Client: My target, a DUF1491 domain-containing protein from Pseudomonadota, poses a chemical problem: the site mixes acidic, basic and hydrophobic side chains across strands and a helix. How does a nanobody accommodate all three?

Target: MVMGLTTGLWVSAQVRICDRAFIPATVVRRGDPDAGTVLLKINRFEAGVTVYTQASSMGDGPAWSRGTGPSPVPETEADAYIARQVARDPDVWVLEIEDRKGQYQLDGKVV

Starting nanobody: EVQLVESGGGLVQAGGSLRLSCVASGISLGRNEQAWYRQPPGNERDWVATIINGYTDYADSVKGRFTVSRDNAKNTLYLQMNSLEPEDTATYYCWDGASNIWGQGTLVTVSS

This is the structural model for those sequences.
Amino acid sequence: MVMGLTTGLWVSAQVRICDRAFIPATVVRRGDPDAGTVLLKINRFEAGVTVYTQASSMGDGPAWSRGTGPSPVPETEADAYIARQVARDPDVWVLEIEDRKGQYQLDGKVV
Amino acid sequence: EVQLVESGGGLVQAGGSLRLSCVASGISLGRNEQAWYRQPPGNERDWVATIINGYTDYADSVKGRFTVSRDNAKNTLYLQMNSLEPEDTATYYCWDGASNIWGQGTLVTVSS
């Protein structure tokens, strides 16, 4: 569950939002549509990549933490991180957002 | 509409090589996660190799002998298998993570 939606519906909604904003979004892998969590790969190319993981929240909306750390990393490091998370939990979704201009608005707060 | 079709399997002697292909239609393989799996006769399906974008990883039993790669212009996933052993005998399947679609498999038989 992400923001009261099943994970599959939430991911689909993000893809549609990005499409309307002309931000390329790719489902890198599907996870469990109901129980899966999401890894968000925010790829800003020369500015680096950040991978967000879902965090617990008692408040309104979702919470995210920076799984790859506080600063953007090279894409190869981000992809290695993703591979490790997928190996530990095959139900996880991976969504890549190619956010060259920093325009993508992450749905939720970063903790 | 989405299909993955494996080819390149066959009979090969131990020590030999084969290159498997997996041609995708209806989707772009691009930056998605793909993997190769294999099912030895009478056994469960085992993971062989994974590619995510350009990152690759392998099962310990095939490291150094197998190489997964992707040619985006041909929308094709490859598995280069070298130094084949009889234990590599299996039906090999490709899988695309974005669509969660499997190919129908291609049989590899490695004889002594």

Consultant: We can compare each design with the parent sequence, meaning the best so far, numbering each chain sequentially rather than by an antibody scheme. The structures and binding effects are all computed, and would need confirming by experiment.

Client: What does L29I in CDR1 do?

Consultant: Predicted affinity is higher, so it is carried forward. Neither leucine nor its beta-branched isomer makes a lasting contact with the target, leaving the gain unexplained.

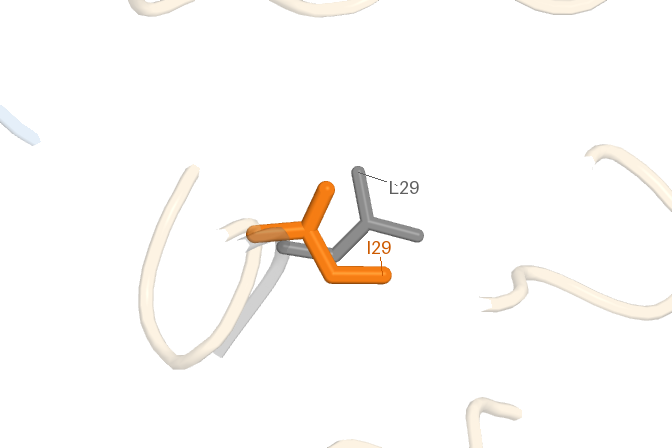
L29I, with no target residue near enough to draw; close-ups show old side chains gray, new ones orange and target residues blue. In every panel, a dashed line is a polar contact in that particular model; the text goes by what most predictions agree on, which may be fewer bonds.

Client: And R31L+Y55G, across CDR1 and CDR2?

Consultant: That is a large predicted loss. In the parent sequence, R31 forms salt bridges with target E75 and E96, while Y55 lies against the target helix at D79, A80 and A83. The edits remove both charge and ring, and the design cannot be placed reliably. Either edit could be responsible.

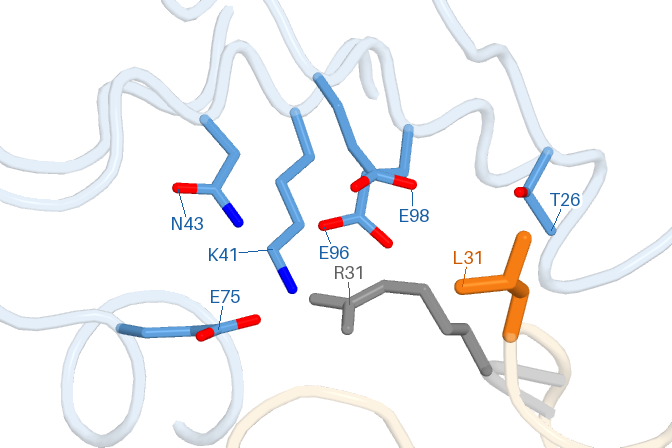
R31L overlaid on the parent pose, near target K41, E75, E96 and E98.

Client: How about Y55M+A98W?

Consultant: It is expected to be a much weaker binder, with no dependable binding geometry. Methionine replaces the flat ring on the helix, while tryptophan adds bulk in CDR3, where alanine only grazes target V27 through R30. This pair cannot separate the two effects.

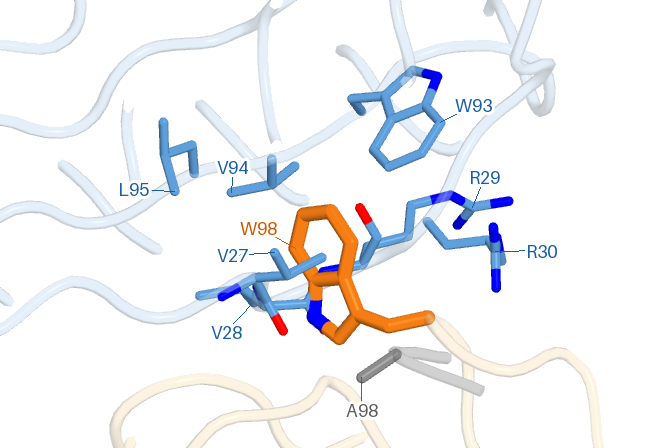
A98W overlaid on the parent pose, beside target V27 through R30 and W93 through L95.

Client: What about A98M alone?

Consultant: Predicted affinity is far lower, and the nanobody's placement becomes uncertain. The alanine's light contact with the target strand may reflect a tight space that a longer side chain cannot enter.

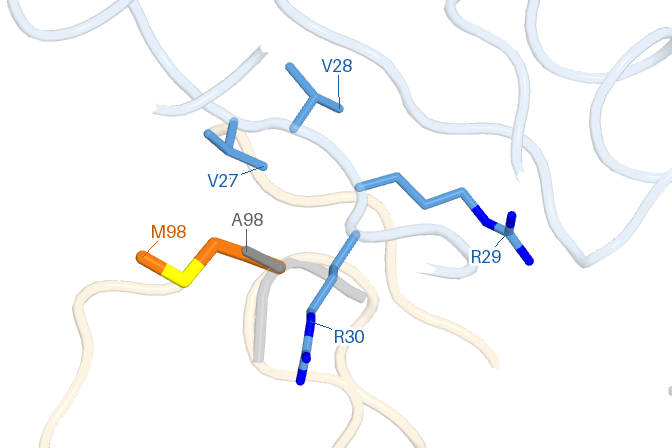
A98M beside target V27, V28, R29 and R30.

Client: How does I52Y in CDR2 fare?

Consultant: It is predicted to diminish binding sharply. Isoleucine rests against target D79 and A83, whereas tyrosine yields no convincing complex. Its long, rigid ring probably fits poorly against the helix here.

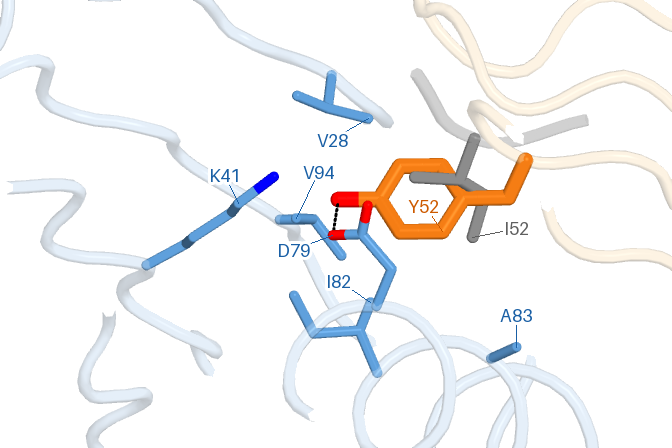
I52Y among target V28, D79, I82 and A83.

Client: And G97E in CDR3?

Consultant: The predicted loss is large. The glycine backbone hydrogen-bonds to the backbone of target R30, and with glutamate no reliable arrangement emerges. That close approach may require glycine's small size or flexibility.

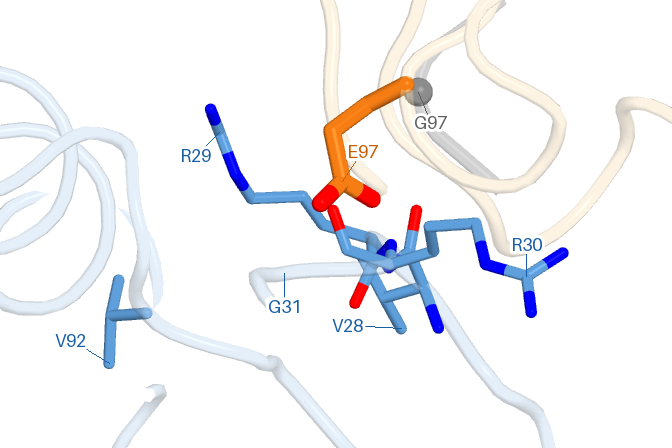
G97E overlaid on the parent pose, near target V28 through G31.

Client: What happens with N32D+A98P?

Consultant: This design is expected to be a far weaker binder. Both original residues brush the target strand around V27 and V28, and the edited nanobody finds no trustworthy position. Aspartate adds negative charge, while proline constrains the backbone and removes its amide hydrogen; either might disturb the fit.

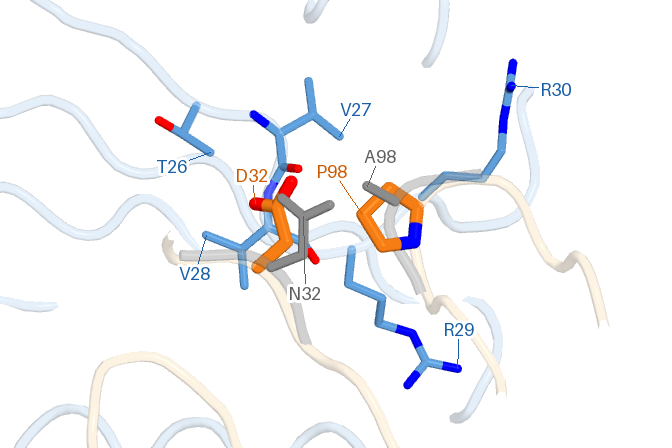
N32D+A98P overlaid on the parent pose, along target T26 through R30.

Client: What about E33M in CDR1?

Consultant: It is predicted to boost binding and joins the parent sequence. Glutamate's salt bridge to target R29 disappears, but methionine keeps the packing against R29 and the backbone hydrogen bond to V28, and also reaches V86. Binder I52 gains contact with target I82 too. The added hydrophobic packing apparently outweighs the lost charge pair.

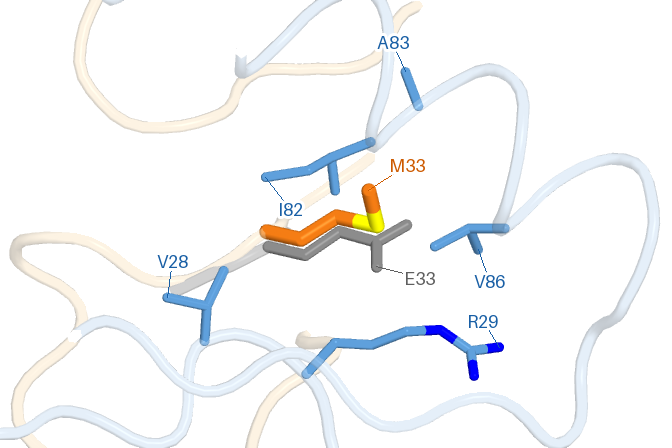
E33M with target V28, R29, I82 and V86.

Client: Does W95Y in CDR3 matter?

Consultant: Predicted affinity is about the same, so tryptophan stays. It only skims target R29, and tyrosine makes no persistent contact, suggesting a peripheral position.

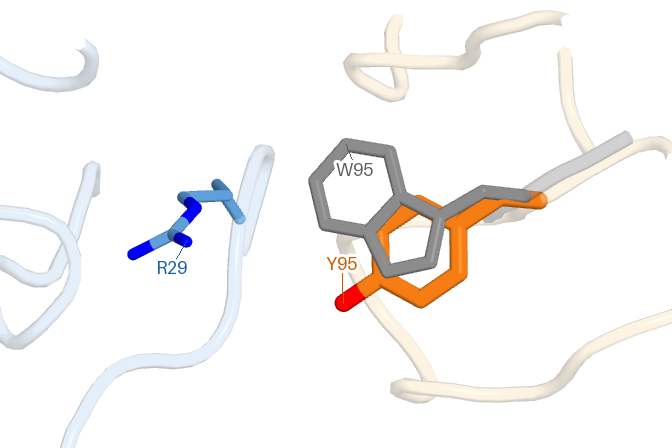
W95Y near target R29.

Client: And N53T in CDR2?

Consultant: A predicted gain, and it is kept. Asparagine hydrogen-bonds to target E75 and D79, while threonine simply packs against E75. Meanwhile, binder R31 adds a salt bridge to target E98, binder M33 packs against target V28, and the binder's G54 backbone hydrogen-bonds to target D79. The shorter, branched residue may let its neighbors settle more favorably.

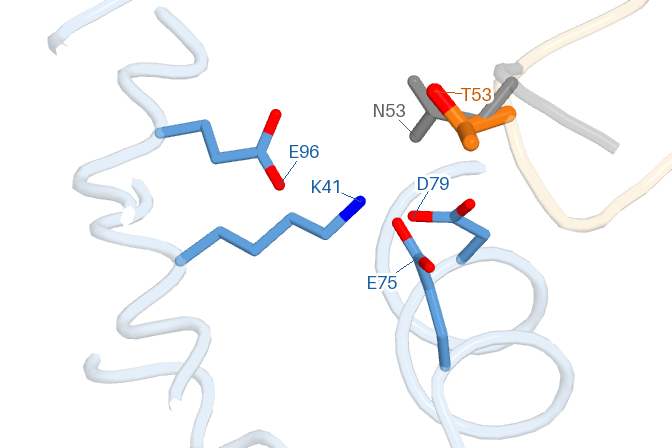
N53T with target K41, E75, D79 and E96.

Client: How does R31P+N100Q compare?

Consultant: Predicted affinity is much lower. Proline touches target T26 but cannot replace arginine's three salt bridges, and binder M33 loses its packing against target V28. In CDR3, glutamine packs against target R30 and hydrogen-bonds to its backbone, where asparagine hardly reaches. Proline is the likelier cause, although neither edit is isolated.

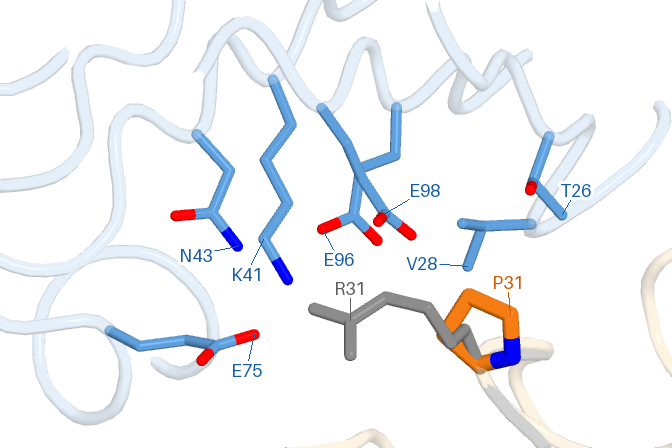
R31P with target T26, E75, E96 and E98.

Client: What does Y55G do by itself?

Consultant: It brings a large predicted loss. Glycine gives up the ring's packing against target D79, A80 and A83, and binder R31 loses its bridge to target E98. New contact between binder W95 and target R29 does not compensate. The helix's small alanines plausibly offer a flat seat for an aromatic ring.

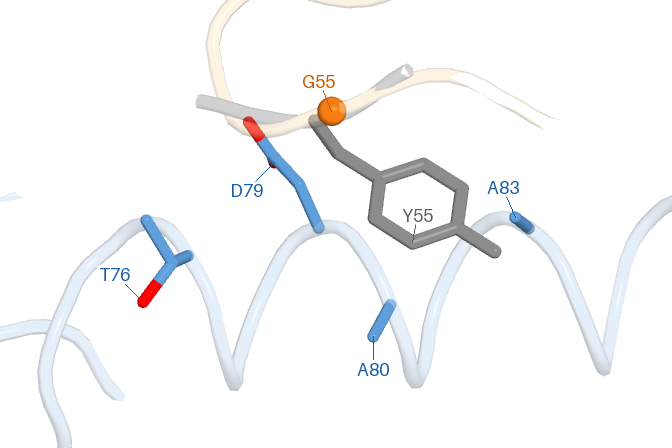
Y55G beside target T76, D79, A80 and A83.

Client: What about N32K+G54S?

Consultant: This is expected to be a stronger binder and becomes the parent sequence. Lysine packs against target T26 and V28, which asparagine only brushes, probably using its long hydrocarbon stem. Serine lightly touches target T76 and D79, without glycine's backbone hydrogen bond. Binder R31 and M33 also lose packing against target E96 and V28, respectively. The contacts point toward lysine, but the credit belongs to the pair.

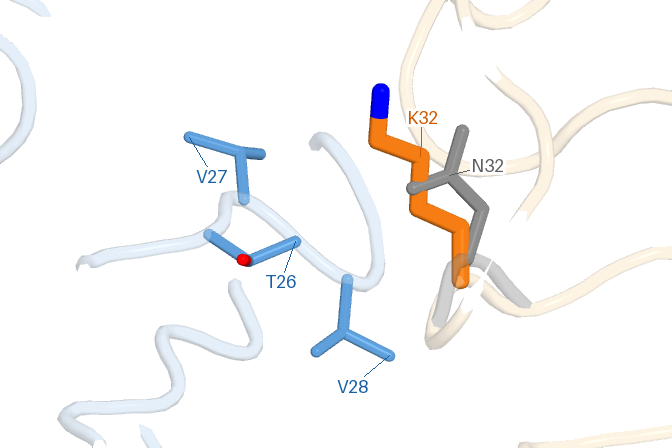
N32K beside target T26, V27 and V28.

Client: And R31L on its own?

Consultant: It is predicted to diminish binding. Arginine bridges to target E75, E96 and E98, while leucine makes only glancing contacts. This acidic cluster seems to reward a positive charge despite the target's nearby K41.

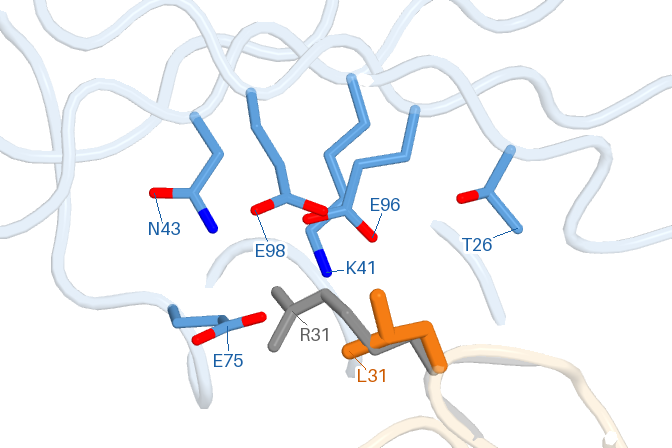
R31L with target K41, E75, E96 and E98.

Client: How does S99G in CDR3 fare?

Consultant: Predicted binding is essentially unchanged, so serine remains. Both residues make only marginal contact with target R30, so the hydroxyl appears to contribute little.

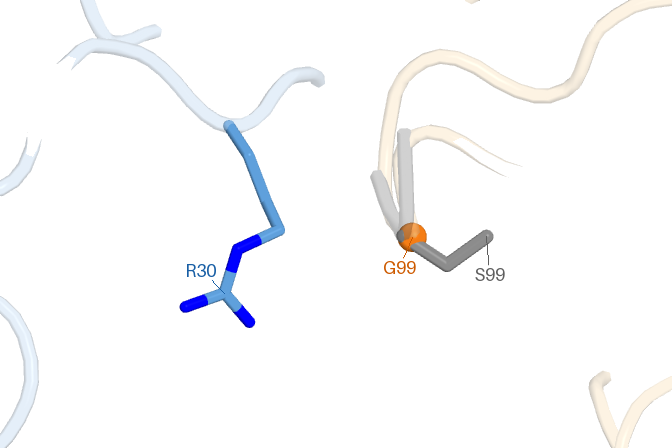
S99G near target R30.

Client: What does I52A do?

Consultant: Predicted affinity is lower. Isoleucine now packs against target D79 and I82, and alanine loses both contacts. Binder S54 gains hydrogen bonds to target D79 and the E75 backbone, but these apparently cannot replace the missing packing.

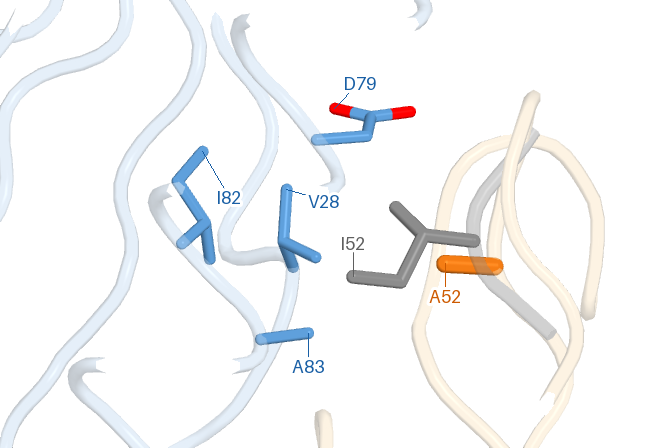
I52A with target V28, D79, I82 and A83.

Client: Which design is best overall?

Consultant: The one carrying L29I+N32K+E33M+N53T+G54S. It is expected to be a much stronger binder than the start, and its interface is modelled with confidence.

Its sequence: EVQLVESGGGLVQAGGSLRLSCVASGISIGRKMQAWYRQPPGNERDWVATIITSYTDYADSVKGRFTVSRDNAKNTLYLQMNSLEPEDTATYYCWDGASNIWGQGTLVTVSS

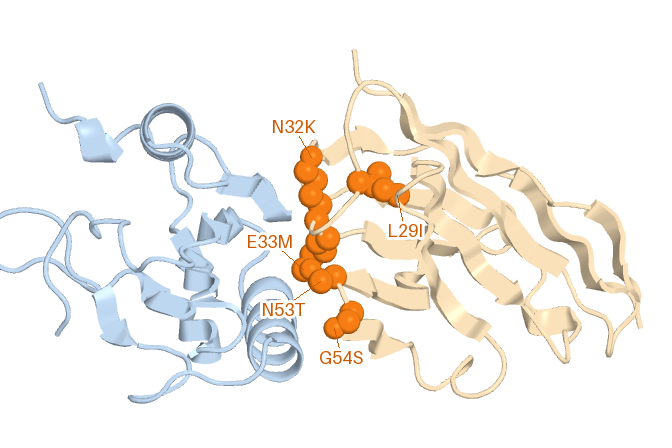
The final complex, with target pale blue, binder pale orange and side chains that differ from the start as orange spheres.

Client: So what does this target want from a binder?

Consultant: The predictions favor arginine at binder position 31, facing the target's three glutamates. Along the target strand and adjoining loop, they favor backbone hydrogen bonds from binder M33 and G97, with methionine adding hydrophobic reach and K32, assessed only alongside S54, adding packing. Against the helix, they favor the binder's medium-sized aliphatic I52, compact T53 and aromatic Y55.

They argue against removing the charge at binder position 31, stripping the ring from 55, making 52 much larger or smaller, putting glutamate at 97, or adding bulk at 98.